# Antibody variants against ribosomal silencing factor RsfS

A tryptophan on a beta strand marks this site on RsfS, the ribosomal silencing factor from Actinomycetota. The site also takes in hydrophobic helix residues and charged side chains of both signs. Every structure and binding outcome described here came from computation, and none from measurement.

Target sequence: MKSQWIELALQAINDKLGEETSVVDVGDVIGITDHFVITCGRNTRQVRAIVEEIEDAIKKGTGPSPRRIEGLTDFKWVLMDYGDFVVHVFDLKEHEHYQLDKLWSDAPTEKIV

Starting antibody Fv: VH: QVQLQESGPGLVKPSETLSLTCTVSGFSIGLGFWHWVRQAPGKGLEWLGVIFNNRLPVYNTPFTSRLTISVDTSKNQFSLKLSSVTAADTAVYYCAREDTGGLDHWGQGTLVTVSS VL: EIVLTQSPDFQSVTPKEKVTITCRASQSVDDYLHWYQQKPDQSPKLLIKHATTLQSGIPSRFSGSGSGTDFTLTINSLEAEDAATYYCQQSYNRQFTFGQGTKLEIK

Here is the predicted structure of the unmutated complex.
């Protein structure tokens, strides 16, 4: 069951041209949240733009603020913890380097085209 | 305010198992990469291994037969077990969180002495 | 194994002077090279991530440069509080390694 706020996050990601976007059902695998929303920016400037747009879109939709945000020093991997879901915004280089698809390859994944 | 704190016995007898726990606060352990690093007295830093949410840990190669790293998500903790210790394993042991390759948060370290 | 060799092992320095510490990797690590400061009886503190990115709360007199195999940490106008041991570390692969350390003392 997806949080209603995930759809606002996905729209914000699309508006800022996020790449390699997916929604991963991690409830049975990770056990601390229900979904990951994963996307990439081509550079750290775009990562910042995506992060700001996601937060603004959810706030305008009267949704929650993140419980915490990590990675705002260098925007290579930004984590936005909304509780029921967590948004991961990566610089593409870091996403490829960490091979993040392998970490969750056993979880149901919806790729967003 | 991510905080890490090591705990466990400060004295371990030779041939026994060294066992340490790192308690994490201010960040969910299921969302991070968690490392153990040690430092023998007067020596440099030695990386031991990493784990992500109890998934396939990676150990420093010489330790693969003796080292186990595991996660307890219900307690927000991860642990180190090092079997068959000798005096060469006497060190300060640190736990640390990784952010994109850098270890940006460290525990205060705990000295473990291996002595009969 | 990627070996990181720091230079010098030890340096005695005068306050206000510029200090340069180098780290050479046995193979290219791209920019996956990080710098730490460790004062006596303290945990290491991350100063610079990915060769050049200064971490939050670290004074601007610290800077890093390099890529591939040759890296430099620079302290521009040394302060007395900068007396510490400095380490480089690579994360190019999952077998993280540290340099042997460079100890700075104040003259």

Numbering runs sequentially along each chain. Antibody residues are marked heavy or light, and all others belong to the target. Each mutant was made from the best design so far and compared with it.

## Heavy CDR3 and light CDR2

Serine in place of heavy Gly101 improved predicted binding. The glycine had hydrogen-bonded to target Tyr98 through its backbone, and serine kept that bond while adding one from its hydroxyl. This probably helped, although packing also shifted elsewhere in the heavy chain. The mutation was carried forward.

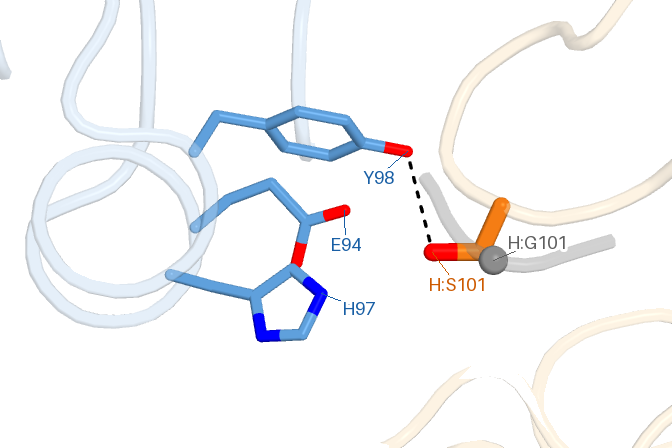
Serine (orange) in place of heavy Gly101 (gray), with target Glu94, His97 and Tyr98 in blue. Here and below, any dashes link polar atoms that lie close in one sampled model; a bond that most other predictions lack is treated as absent in the text.

With lysine in place of light His50, predicted binding was sharply reduced. Histidine had rested against target Lys76. Lysine formed a salt bridge with target Glu94 but brought its positive charge close to Lys76 and Lys93, and the repulsion seems to have outweighed the gain. Histidine stayed.

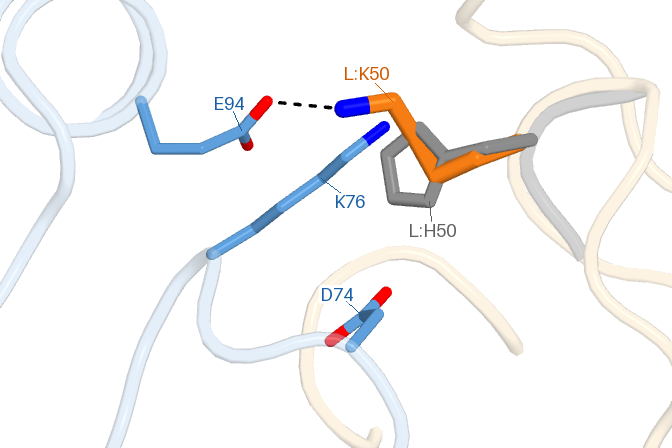
Lysine in place of light His50, with target Asp74, Lys76 and Glu94.

## The hydrophobic surface under heavy CDR1 and CDR2

Asparagine in place of heavy Gly30, together with histidine in place of light Arg94, greatly reduced predicted binding. The glycine had only grazed target Ile30, Ile32 and Phe36, and the arginine had brushed Tyr98. The mutant could not be placed reliably on the target, so contacts cannot explain the loss or assign it to either mutation. Neither was kept.

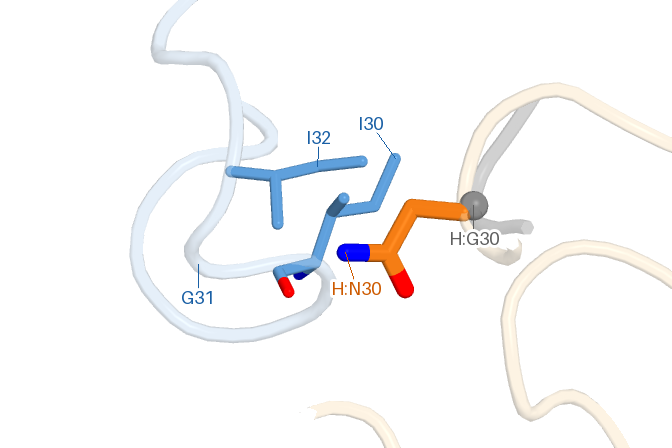
Asparagine in place of heavy Gly30, laid onto the earlier design's pose, with target Ile30, Gly31 and Ile32.

A mutant with tyrosine in place of heavy Phe33 and serine in place of heavy Phe52 showed severely reduced predicted binding and was dropped. Heavy Phe33 had lain against target Trp77, Tyr98 and Leu103, and heavy Phe52 against Phe36, Leu100 and Trp104. More polar side chains may suit this greasy surface poorly, but the modelled complex was uncertain and the mutations were not separated.

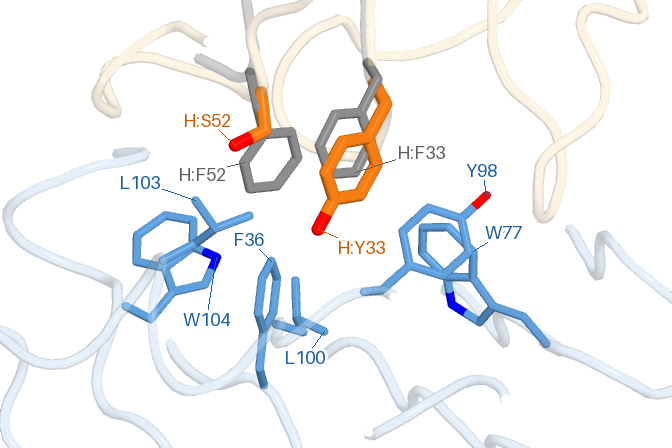
Tyrosine in place of heavy Phe33 and serine in place of heavy Phe52, with target Trp77, Tyr98, Leu103 and Trp104.

Valine in place of heavy Asn53, paired with methionine in place of heavy Glu98, reduced predicted binding by a wide margin. Valine, like asparagine, only skimmed the target. Methionine gave up the glutamate's hydrogen bond and packing with target Tyr98, and the hydroxyl of heavy Ser101 lost that tyrosine too. A weaker hold on Tyr98 is a plausible cause, though the pairing leaves it unproven. Both mutations were discarded.

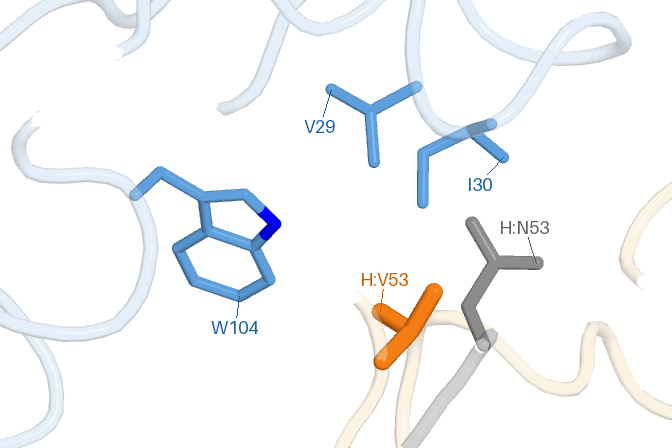
Valine in place of heavy Asn53, with target Val29, Ile30 and Trp104.

## Around the target's tryptophans

Phenylalanine in place of heavy Asp99 and serine in place of heavy Thr100 together improved predicted binding greatly. Aspartate had sat near the like charge of target Glu70, whereas the neutral ring packed against Glu70, Trp77 and Leu79. Serine preserved threonine's contact with Trp77 and added a hydrogen bond to target Glu94. Both mutations were kept, although heavy Ser101 lost its side-chain bond to Tyr98.

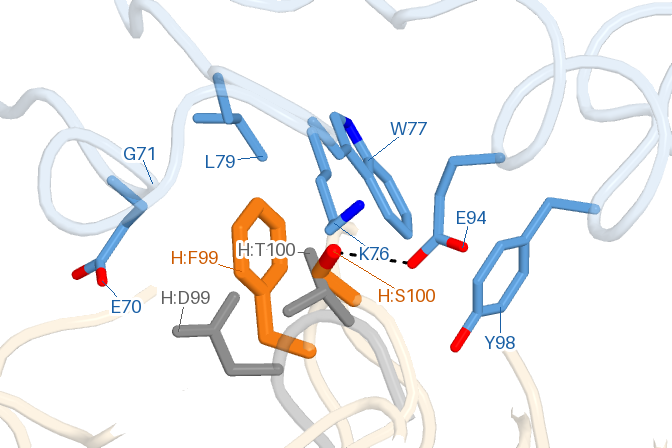
Phenylalanine in place of heavy Asp99 and serine in place of heavy Thr100, with target Glu70, Trp77, Leu79 and Glu94.

With tyrosine in place of heavy Phe52 and histidine in place of light Tyr92, predicted binding improved. The new tyrosine kept the ring's contacts with target Leu100, Leu103 and Trp104 and gained a hydrogen bond to Trp104. Light residue 92 remained at the fringe of target His97. The contacts point to the heavy mutation, but it was never tested alone, and both went forward.

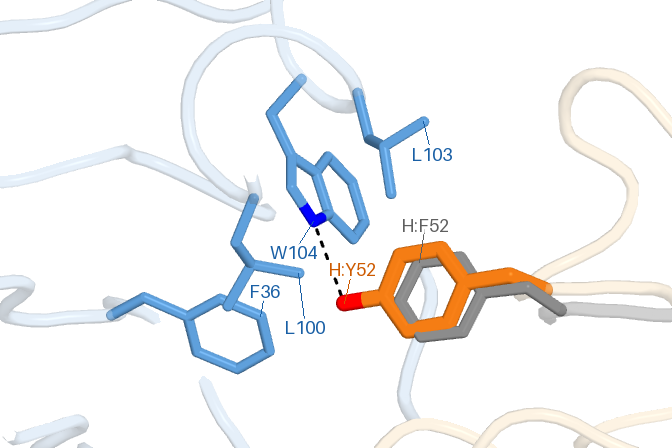
Tyrosine in place of heavy Phe52, with target Phe36, Leu100, Leu103 and Trp104.

Threonine in place of heavy Ser100, the starting residue at that position, reduced predicted binding. It still touched target Trp77 but no longer bonded to Glu94, perhaps because its extra methyl group restricted where the hydroxyl could point. Serine was retained, and it had probably contributed to the earlier paired gain.

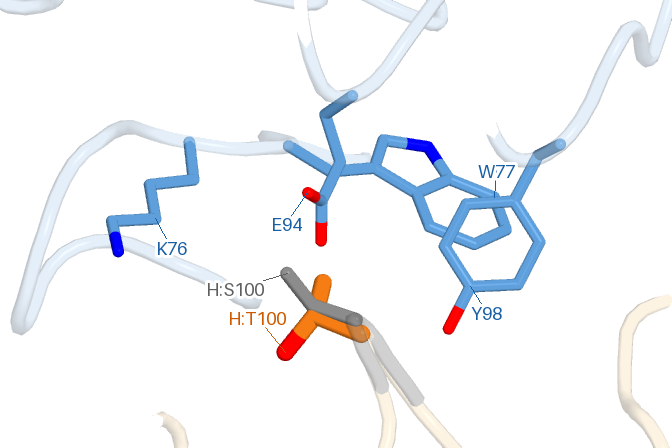
Threonine in place of heavy Ser100, with target Lys76, Trp77, Glu94 and Tyr98.

Arginine in place of heavy Ser100 left predicted binding much reduced and was set aside. It lay along target Trp77, hydrogen-bonded to Thr73 and the Gly71 backbone, and formed a salt bridge with Asp74. However, the bond to Glu94 disappeared, as did the bridge from light Lys49 to Asp74. The new contacts apparently could not repay those losses and the cost of fitting a long, flexible side chain.

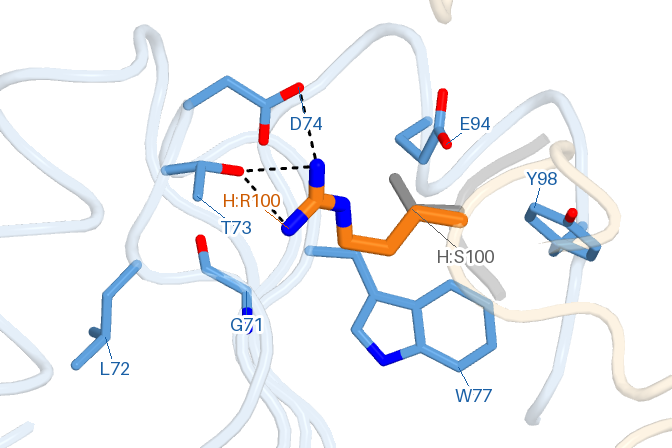
Arginine in place of heavy Ser100, with target Gly71, Thr73, Asp74, Trp77 and Glu94.

When aspartate stood in place of heavy Phe99, predicted binding was strongly reduced. The ring's packing against target Glu70, Trp77 and Leu79 vanished, and a negative charge again faced Glu70. This single reversal showed that phenylalanine mattered in its own right, likely by covering nonpolar surface while avoiding repulsion. It remained in the design.

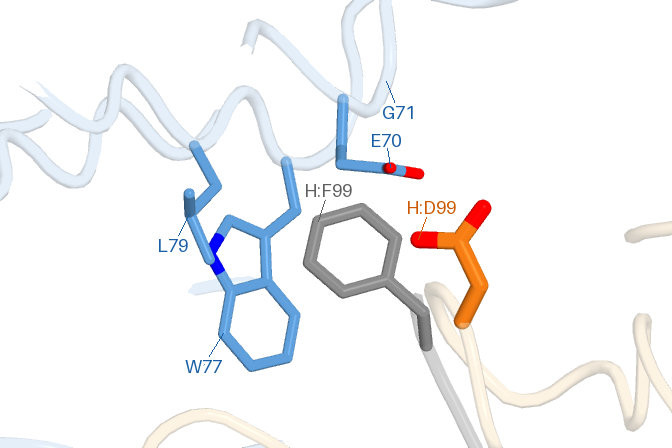
Aspartate in place of heavy Phe99, with target Glu70, Gly71, Trp77 and Leu79.

Valine in place of heavy Ser100 reduced predicted binding and was not kept. It maintained contact with target Trp77 but had no hydroxyl for Glu94, which also lost its bonds to heavy Ser101 and light His50. Threonine, arginine and valine had all forfeited serine's bond to Glu94, suggesting that packing alone was not enough here.

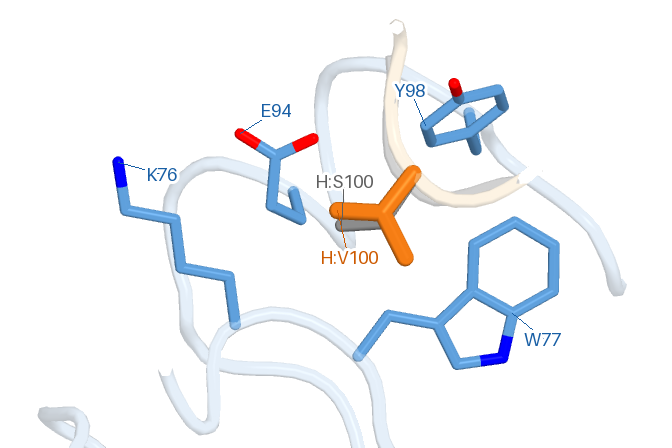
Valine in place of heavy Ser100, with target Lys76, Trp77, Glu94 and Tyr98.

With leucine in place of heavy Asn53, predicted binding was essentially unchanged. Leucine touched target Trp104, as asparagine had, and also reached Ile30. The extra hydrophobic contact brought no evident benefit, so the best design so far kept asparagine.

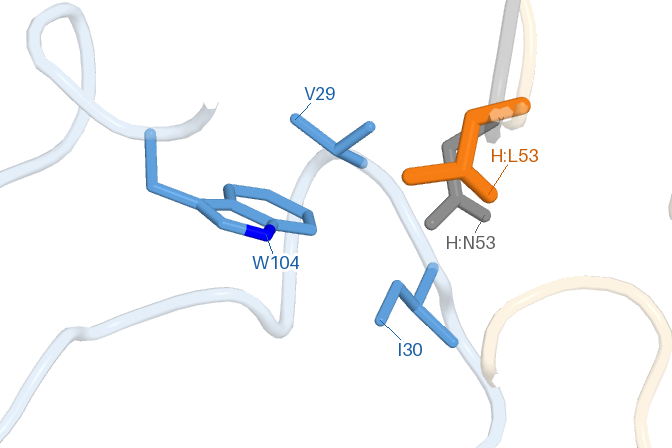
Leucine in place of heavy Asn53, with target Val29, Ile30 and Trp104.

Leucine in place of heavy Gly32 improved predicted binding. Glycine had made no lasting contact, whereas leucine settled against target Trp77 and Leu79, the strand residues also met by heavy Phe99. Fuller cover of this patch probably outweighed losses elsewhere, including the contact between heavy Phe33 and Trp77. This mutant became the best design so far.

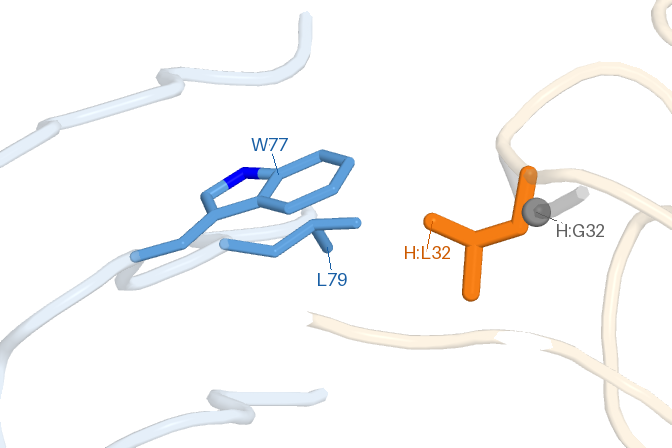
Leucine in place of heavy Gly32, with target Trp77 and Leu79.

## The charged margins

Glutamate in place of heavy Phe27, combined with tyrosine in place of light Asp31, reduced predicted binding. Glutamate kept the packing against target Arg68 and added a salt bridge to it, but came near the like charge of Glu70. Tyrosine traded salt bridges with target Lys76 and Lys93 for packing against Lys93. Either mutation could have been responsible, and neither was retained.

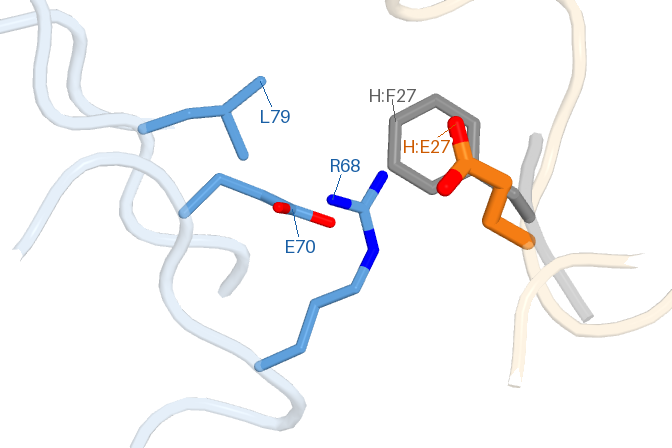
Glutamate in place of heavy Phe27, with target Arg68, Glu70 and Leu79.

Glycine in place of light His50 made little difference to predicted binding and was not adopted. Contact with target Lys76 and a hydrogen bond to Glu94 were lost, while light Lys49 regained its salt bridge with Asp74. Since histidine appeared dispensable, the earlier penalty for lysine more likely came from what lysine introduced than from loss of the ring.

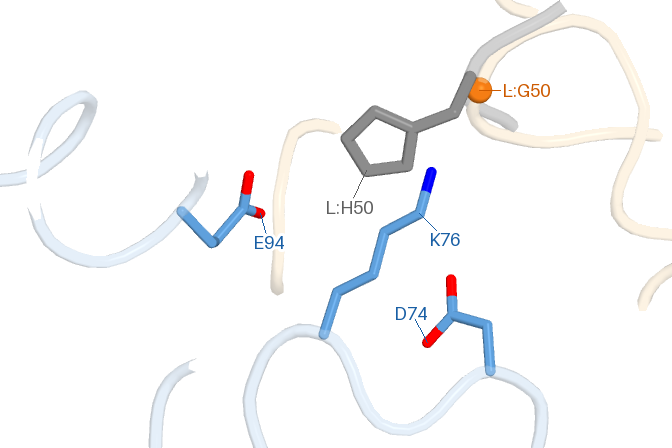
Glycine in place of light His50, with target Asp74, Lys76 and Glu94.

For glutamate in place of light Asp31, predicted binding stayed about level. The longer acid preserved the salt bridges with target Lys76 and Lys93 and packed against Lys93, while light Tyr32 lost its contacts with Lys93 and Glu94. Side-chain length seemed to matter little with the charge intact, and aspartate stayed.

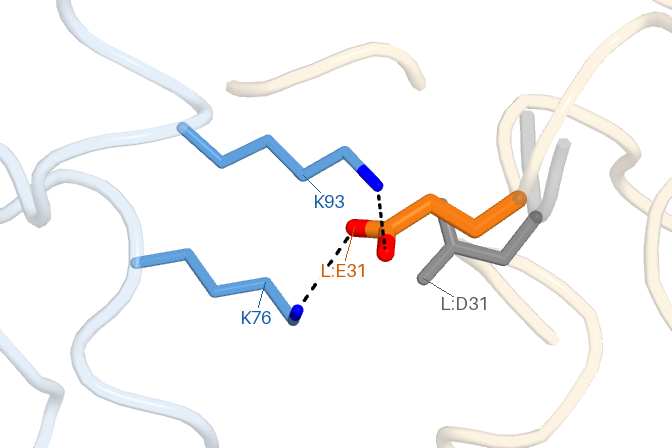
Glutamate in place of light Asp31, with target Lys76 and Lys93.

Glutamate in place of light Tyr32 left predicted binding roughly unchanged. It still met target His97, but lost the packing against Lys93 and faced Glu94 with a like charge where there had been a hydrogen bond. The contacts do not explain why this was tolerated. Tyrosine was kept.

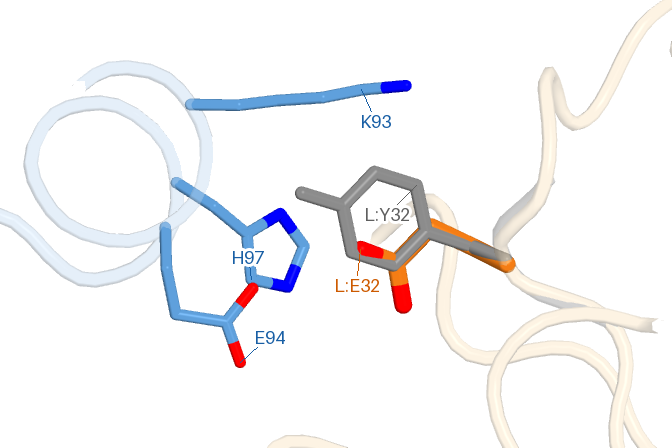
Glutamate in place of light Tyr32, with target Lys93, Glu94 and His97.

## The whole interface

The best design overall carried heavy Leu32, Tyr52, Phe99, Ser100 and Ser101, along with light His92. Its predicted binding was greatly improved over the start, and its interface was modelled with confidence.

Final sequence: VH: QVQLQESGPGLVKPSETLSLTCTVSGFSIGLLFWHWVRQAPGKGLEWLGVIYNNRLPVYNTPFTSRLTISVDTSKNQFSLKLSSVTAADTAVYYCAREFSSGLDHWGQGTLVTVSS VL: EIVLTQSPDFQSVTPKEKVTITCRASQSVDDYLHWYQQKPDQSPKLLIKHATTLQSGIPSRFSGSGSGTDFTLTINSLEAEDAATYYCQQSHNRQFTFGQGTKLEIK

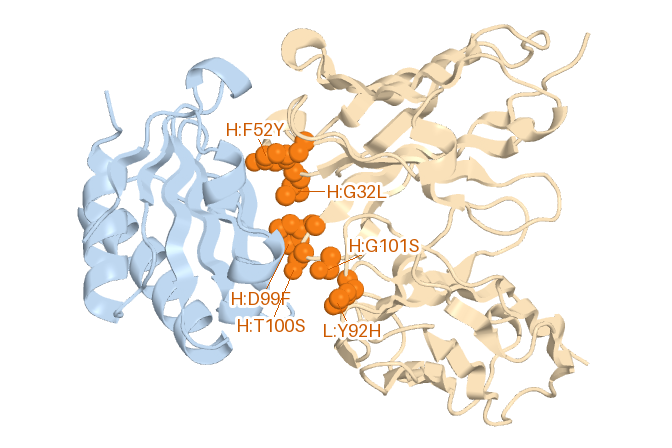
The final complex, with the target pale blue, the antibody pale orange and side chains that differ from the start as orange spheres.

The predictions favor hydrophobic cover over target Trp77 and Leu79, supplied by phenylalanine at heavy 99 and leucine at heavy 32. They also favor serines at heavy 100 and 101, which with heavy Glu98 provided hydrogen bonds to the target's Glu94 and Tyr98. Phenylalanine at heavy 33 and an aromatic ring at heavy 52 appear to suit the helical surface from target Tyr98 to Trp104, although that evidence came from paired mutations. At light 31, either acid served opposite target Lys76 and Lys93, while light 32 and heavy 53 showed some tolerance for change.

The predictions disfavor aspartate at heavy 99 beside target Glu70, lysine at light 50 near the target's lysines, and branched or long side chains at heavy 100. A new salt bridge is best judged together with the like charges around it and the bonds it displaces.